# Reading a minibinder interface on a Parcubacteria methyltransferase domain

The surface covered by the starting binder combines loops bearing aromatic and other nonpolar side chains with neighboring stretches of helix and strand. It belongs to a methyltransferase domain-containing protein from the Parcubacteria group, and the binder is a helical miniprotein of 63 residues. All structures and outcomes here are computed, not measured.

Target sequence: MAGTGGFLQPEEIIKQLNIKKGMQVADFGCGAGYFVLPLAKAVGEGLVYAFDVLEQALESVRSRAKLQGLFNIETKRCNLEIPSSSGLPDNSLDMVLLANILFQSSKKIDIIKEAKRVLKKGGELVIIDWQENQPMGPPKELIVSTDSIKKMGRDEALTFKKEILVDKYHWGMVFQK

Starting binder: MTLFDRYEEIIESFDPDKILELAKSLNEDDFRLLIRVIEAFLYNNPDSEEIIKIYSEVMKRAR

The predicted pose of the binder on its target:
């Protein structure tokens, strides 16, 4: 395990996702863009939408994208807990990523509904969040259990497809619209 | 200099007491920004025990 990294390796995670050149994808709650940039490389001629509530995080994404010569990223400041807040059309995206954002929200279902709304039929929702019963991460009461997320997926008529390997601190799951 | 840049400088000090004291003083939005800055360091330094420890301590204050 030496040298494999103990925390969220975006390129290793992205290899487990069926990302294809030309895809339209979104990172909901993108932060400083550590999934956005590898996603932008992976989709090639496709497009990555990077959403966050914090303009300063989006500025970092834009700066890092420019330094790496990546021009297929669109950033937008929005609160994804608000219905239709992304401004994207229904059924427009191939994939939406929710990495480490659901634990921070009291309106988790509203975020999942917005992700579902913008996904194409057959499009995939990828969710990564904190494992239970480990010392790293947020307080226990904020942890989203795997049983809870599978229930939320069923309630939204999203089909659980598979688990993905993330790291020892996180679980990852793929759902399909 | 952006607030993001200022947080980067503080994190680069690798002073856990200073970083934790900053985290305790922040409102919710600024705390979320601090988290995003630390995550950027983890992306570039995924095996750093120092950064992992800092992140773990700061995350104990997540709300």
């Amino acid at each position: 395990m030496a040298g494999t990294g103990g925390f969220l390796q975006p390129e290793e995670i992205i290899k487990q996702l069926n990302i294809k050149k030309g895809m339209q994808v979104a990172d909901f709650g993108c932060g400083a863009g550590y999934f956005v940039l590898p996603l932008a490389k992976a989709v090639g001629e496709g497009l990555v939408y990077a959403f966050d509530v914090l303009e300063q995080a989006l500025e970092s994404v834009r700066s890092r994208a420019k330094l790496q010569g990546l021009f297929n990223i669109e950033t937008k400041r929005c609160n994804l807990e608000i219905p239709s807040s992304s401004g994207l059309p229904d059924n427009s995206l191939d994939m939406v990523l929710l990495a480490n954002i659901l634990f921070q929200s009291s309106k988790k279902i509203d975020i999942i509904k917005e992700a579902k709304r913008v996904l194409k039929k057959g499009g995939e929702l990828v969710i990564i969040d904190w494992q239970e019963n480990q010392p790293m991460g947020p307080p226990k009461e904020l942890i989203v259990s795997t049983d809870s997320i599978k229930k939320m997926g069923r309630d939204e008529a999203l089909t659980f497809k598979k688990e993905i390997l993330v790291d020892k601190y996180h679980w990852g799951m793929v759902f399909q619209k | 200099m952006t607030l993001f840049d200022r947080y980067e400088e503080i994190i680069e000090s690798f002073d856990p007491d200073k970083i934790l004291e900053l985290a305790k003083s922040l409102n919710e939005d600024d705390f979320r920004l601090l988290i995003r800055v630390i995550e950027a360091f983890l992306y570039n330094n995924p095996d750093s025990e120092e950064i992992i420890k800092i992140y773990s301590e700061v995350m104990k204050r997540a709300r």

Initially, binder helix 1 lies against target A32, Q56 and S60. Helix 3 runs from target L54 to Y34 and F7, while helix 4 covers target F103, W130 and M136–P138. Each mutant is made from, and compared with, the best design so far, called the working design.

## D29→E/I52→L

Binder D29, in helix 3, grazes target L54, and I52, in helix 4, rests on target M136. The modelled interface improves greatly, and both substitutions are kept. E29 remains peripheral, but L52 adds target F7, W130 and Y169. Leucine branches farther from the backbone and may fit this aromatic cluster better, though neither substitution is tested alone.

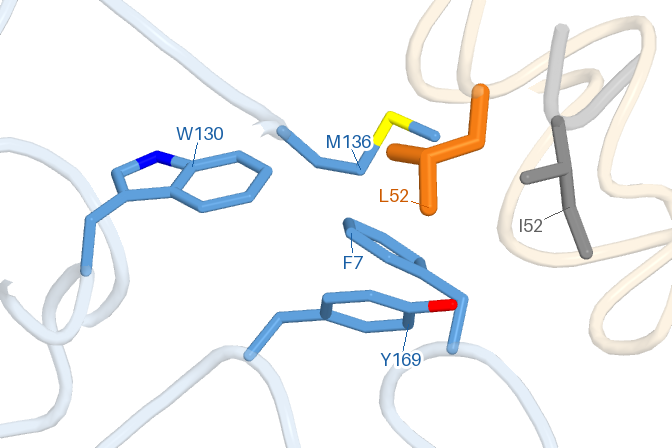
I52→L beside target F7, W130, M136 and Y169, with the old side chain gray, the new orange and target residues blue. These views use one predicted model apiece and draw its polar contacts as dashes; the discussion ignores those that don't recur across predictions.

## F4→M/R32→V/P46→M/K53→H

Binder F4 makes a backbone hydrogen bond with target Q56, and R32 and K53 lie against target L54 and M136, respectively. Loop residue P46 rests on target F7, their backbones hydrogen-bonded. This mutant is strongly disfavored by the calculation. No reliable binding mode emerges, so contacts cannot explain the result; losing proline may loosen the loop.

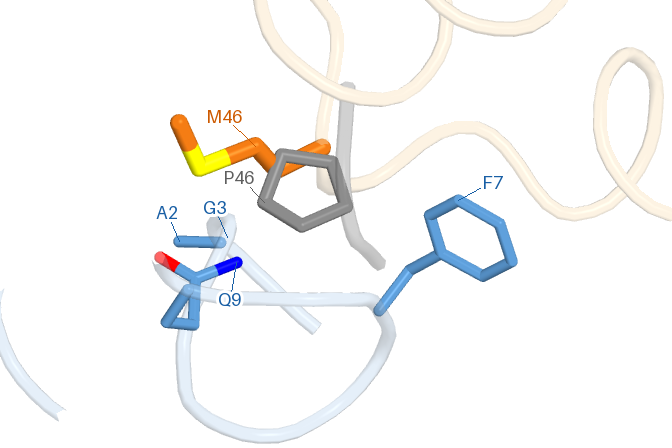
P46→M near target F7 and Q9.

## E39→N/L42→M/L52→F

In helix 3, binder E39 skims target Q104 and L42 meets target F7, while L52 sits in the aromatic cluster. Predicted binding is sharply reduced. The binder's placement becomes uncertain; phenylalanine could crowd the cluster, but any of these substitutions might be responsible.

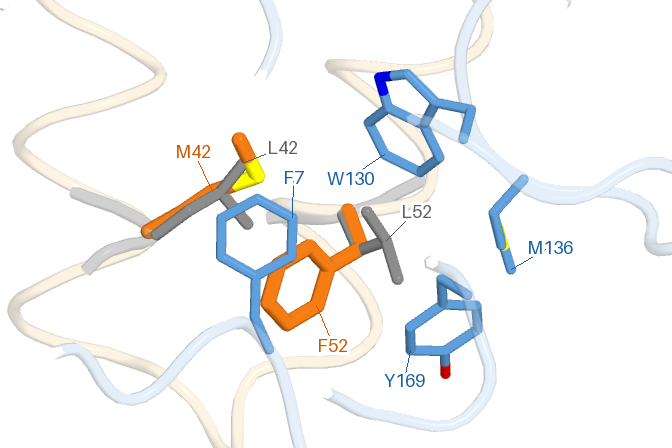
L52→F and L42→M overlaid on the earlier pose, with target F7, W130, M136 and Y169.

## M59→W

Binder M59, in helix 4, contacts target F103 and P138. Tryptophan is predicted to be advantageous and enters the working design. It retains those partners and adds target Q104 and L142, suggesting that its broad ring fills space methionine leaves open. Binder R32 also trades target L54 for a hydrogen bond to Q104.

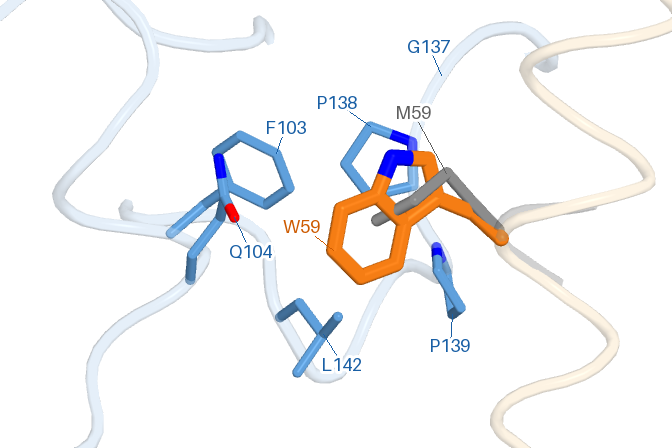
M59→W among target F103, Q104, P138 and L142.

## F4→W/E39→K/N44→E/Y55→K

Binder F4 lies on target A32 and S60, E39 brushes target Q104, N44 hydrogen-bonds to target Y34, and Y55 covers target W130 and G137. The modelled interface deteriorates badly, and the complex has no dependable arrangement. Putting a charge against tryptophan in place of an aromatic ring may be costly, but the cause is unresolved.

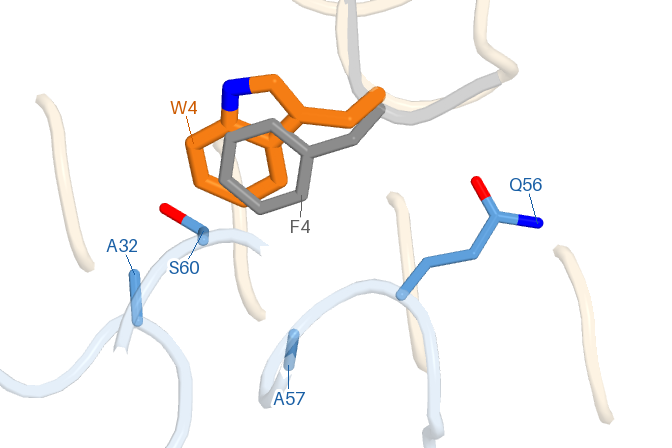
F4→W overlaid on the earlier pose, near target A32, Q56 and S60.

## T2→S/N44→E/S56→T/K60→N

Binder T2 grazes target Q56 and E59, and N44 bonds to target Y34. In helix 4, S56 contacts target M136 and hydrogen-bonds to the G137 backbone, while K60 rests on target P139. The combination is expected to enhance affinity and is carried forward. E44 and T56 preserve the hydrogen bonds, N60 adds one to the target G137 backbone, and W59 reaches target P139. Short polar side chains plausibly suit this loop's accessible backbone.

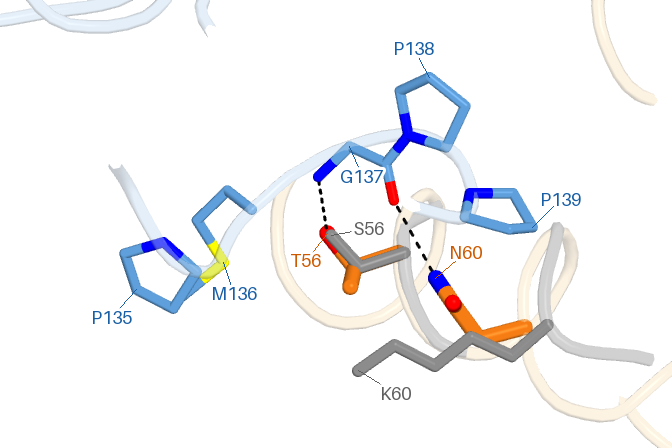
K60→N and S56→T along target P135–P139.

## F4→W/L42→M/D47→F

Binder F4 nestles against target A32, A57 and S60, L42 meets target F7, and loop residue D47 skims target G5 and G6. These substitutions are predicted to be very damaging. Although M42 retains target F7 and F47 finds F7 and Y169, W4 touches only target Q56. Tryptophan may be too large for phenylalanine's niche.

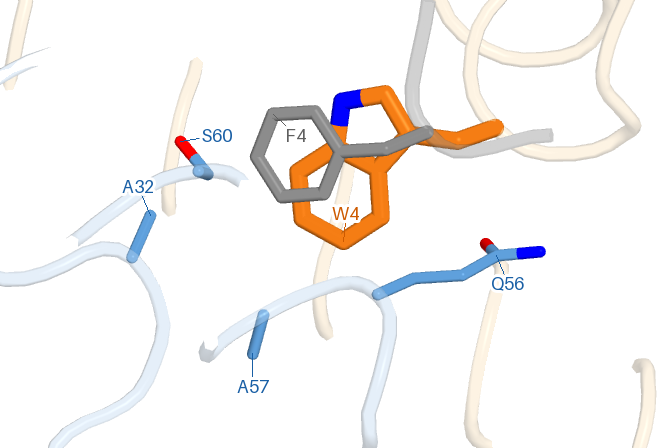
F4→W beside target A32, Q56, A57 and S60.

## L33→I/E39→M/Y43→F

Within helix 3, binder L33 contacts target L54 and Q56, E39 grazes target Q104, and Y43 spans target F7, L8, P10, Y34 and F35. Predicted binding is greatly reduced. M39 gains target F7 and W130, but I33 loses Q56 and F43 keeps only Y34. Tyrosine's hydroxyl may help seat the ring, or M39 may displace it.

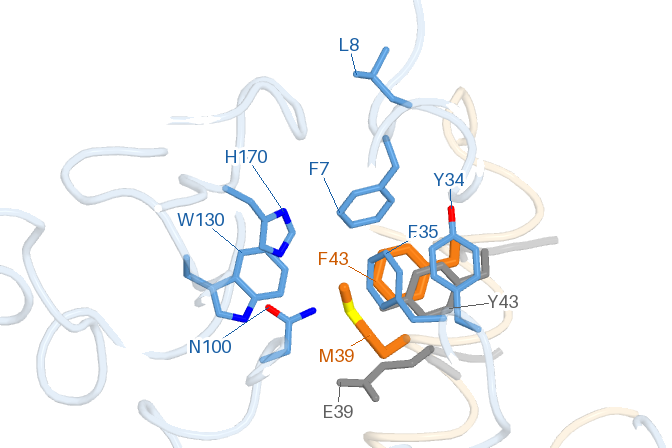
Y43→F and E39→M near target F7, Y34, F35 and W130.

## L3→Q/E29→L/A40→V/L42→W

Binder L3 makes a backbone hydrogen bond with target Q56, while E29, A40 and L42 rest on target L54, Y34 and F7, respectively. The calculation strongly disfavors this mutant. Q3 loses the bond, V40 leaves target Y34, and W42 exchanges target F7 for G6, W130 and H170. Added bulk probably shifts helix 3, since Y43 also loses target L8 and P10.

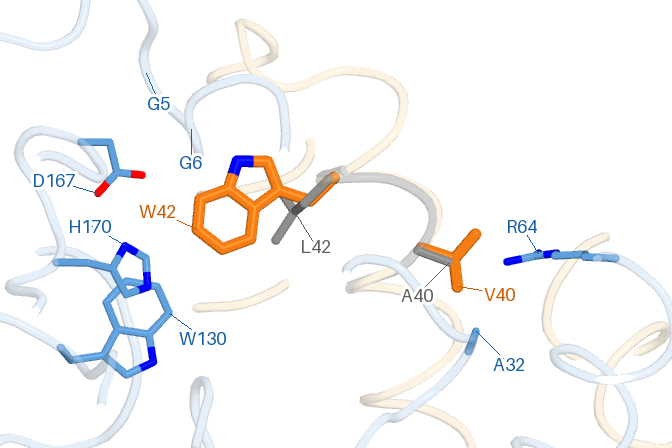
L42→W and A40→V with target G6, A32, R64, W130 and H170.

## L3→K/E8→M/R36→T

Binder L3 bonds to target Q56 through the backbone, E8 has no consistent partner, and R36 contacts target G31 and L54 while forming a salt bridge with D52. The modelled interface improves, making this the working design. K3 preserves the bond, M8 also lacks a steady partner, and T36 retains only target G31. Binder R32 regains target L54, but the contacts do not clearly explain the gain. Evidently the salt bridge is dispensable here.

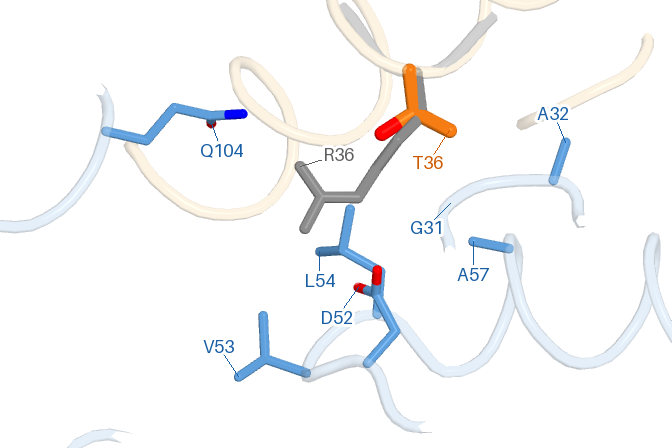
R36→T near target G31, D52 and L54.

## F4→M/E39→W/Y43→W/Y55→F

Binder F4 lies on target A32 and S60, E39 brushes target F7 and N100, Y43 fills the patch around target Y34, and Y55 covers target W130 and G137. The mutant is expected to reduce affinity substantially. M4 loses target A32, F55 loses G137, and W43 keeps only P10 and Y34. W39 reaches target F7, Y34 and W130, so the new tryptophans may compete for space.

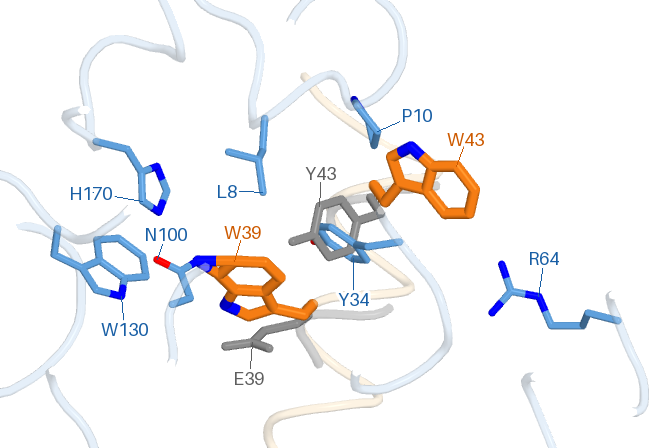
Y43→W and E39→W near target P10, Y34 and W130.

## Y43→W/L52→A

Binder Y43 bridges target F7, L8, P10, Y34 and F35, while L52 contacts target W130, M136 and Y169. Predicted binding is again much reduced. W43 holds only target Y34 and A52 only M136, and binder A40 and E44 lose Y34. One side chain seems too bulky and the other too short.

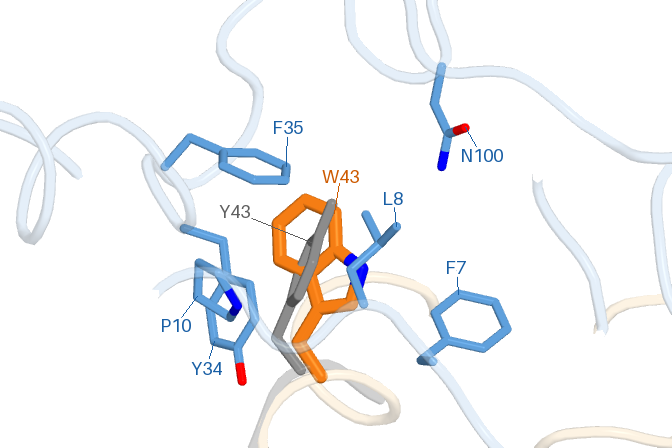
Y43→W with target F7, L8, P10, Y34 and F35.

## E29→D/R32→E/Y43→K

Binder E29 now forms a salt bridge with target R77, R32 touches target L54 and hydrogen-bonds to Q104, and Y43 occupies its usual patch. The modelled interface deteriorates severely. The shorter D29 loses the bridge and E32 the hydrogen bonds. K43 retains only target P10 and Y34 and approaches target R64, whose positive charge may repel it.

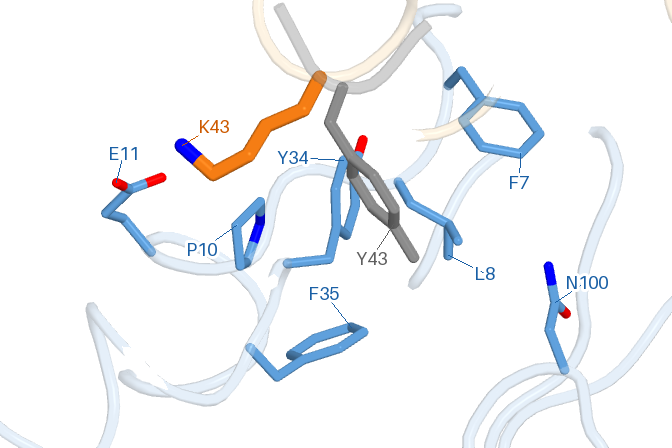
Y43→K near target F7, P10, Y34 and F35.

## A40→Q

Binder A40, in helix 3, sits against target Y34. Glutamine is predicted to be damaging. It reaches target A32 and hydrogen-bonds to R64, but binder E44 loses Y34 and Y43 loses F35. As with valine earlier, a larger side chain appears to disturb the close fit that alanine allows.

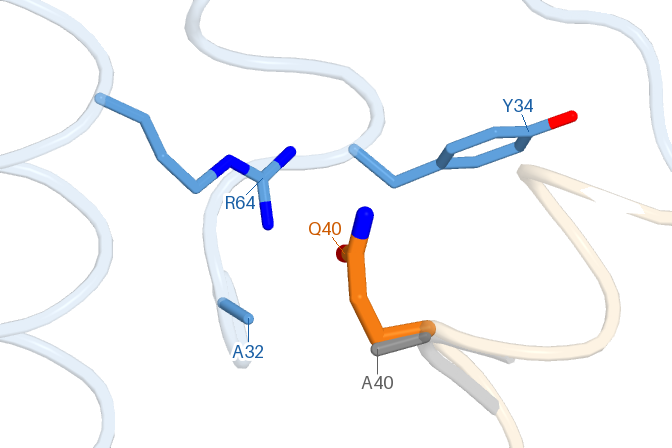
A40→Q among target A32, Y34 and R64.

## R32→K

Binder R32 lies on target L54 and hydrogen-bonds to Q104, including its backbone. Predicted binding is essentially unchanged, so the working design keeps arginine. Lysine retains target L54 without the hydrogen bonds, suggesting that they contribute little.

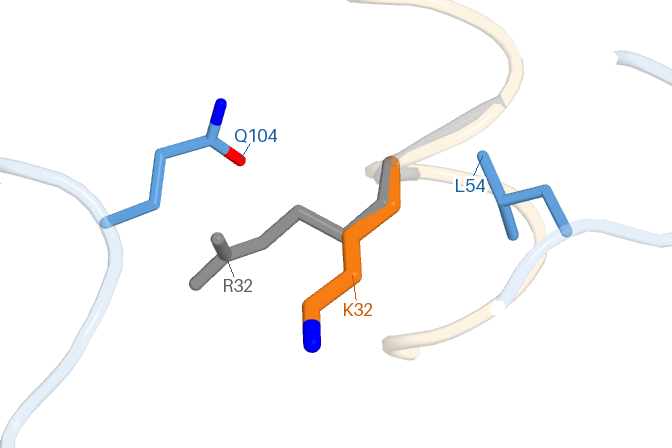
R32→K beside target L54 and Q104.

## N60→Y

Binder N60 hydrogen-bonds to the target G137 backbone and rests on P139. Tyrosine is predicted to be tolerated but offers no clear gain, so asparagine stays. Y60 keeps only target P139. Either ring packing compensates or the lost bond matters little.

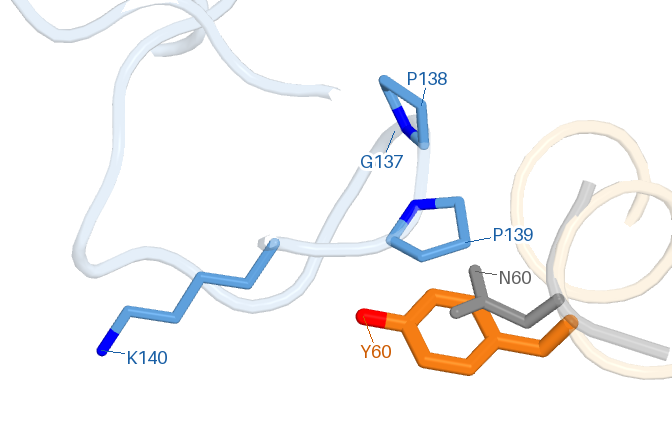
N60→Y along target G137–K140.

## E39→R/E44→K/P46→Q

Binder E39 skims target F7 and N100, E44 hydrogen-bonds to target Y34, and P46 lies on target F7, backbone bonded to backbone. This mutant is heavily disfavored by the calculation. With no convincing complex to inspect, charge reversal and a looser loop remain only possible explanations.

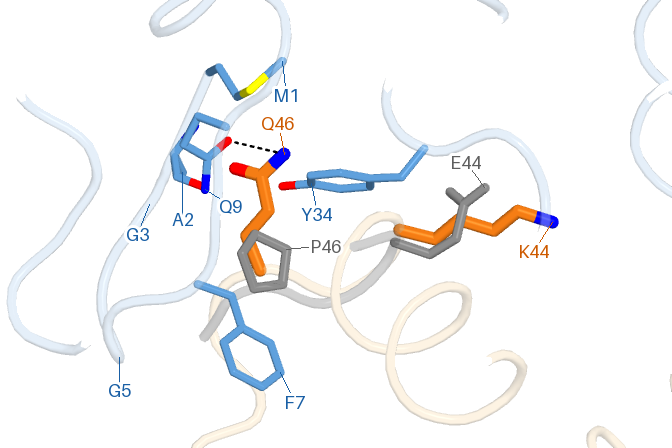
P46→Q and E44→K near target F7, Q9 and Y34.

## The final design and the target's preferences

The best design is the one produced by L3→K/E8→M/R36→T. It has a confidently modelled interface and greatly improved predicted binding over the start.

Final binder: MSKFDRYMEIIESFDPDKILELAKSLNEEDFRLLITVIEAFLYENPDSEEILKIYTEVWNRAR

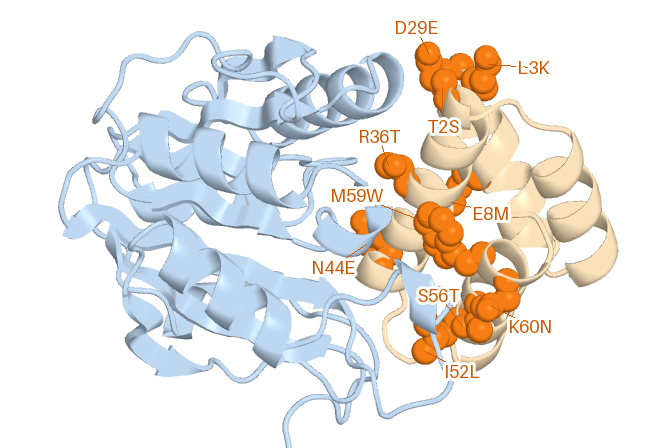
The whole final complex, with the target pale blue, the binder pale orange and side chains that differ from the start as orange spheres.

The predictions favor well-fitted nonpolar and aromatic side chains at the main patches. Binder Y43 spans target F7 to P10 and Y34–F35, L52 meets target W130, M136 and Y169, and W59 covers target F103 and P138. Binder F4 fits against target A32 and S60, L42 and P46 hold target F7, and Y55 covers target W130. Position 40 should stay small beside target Y34. Only the preferences at 40 and 59 rest on isolated substitutions.

Polar side chains suit the surroundings: binder E29 near target R77, E44 at target Y34, and T56 and N60 along the target G137 backbone. Position 32 also accepts lysine, and 60 tyrosine. The calculations caution against combinations that replace F4, E39, L42, Y43, P46 or Y55, that enlarge or shrink L52, or that buy a new contact by disturbing the packing around target Y34.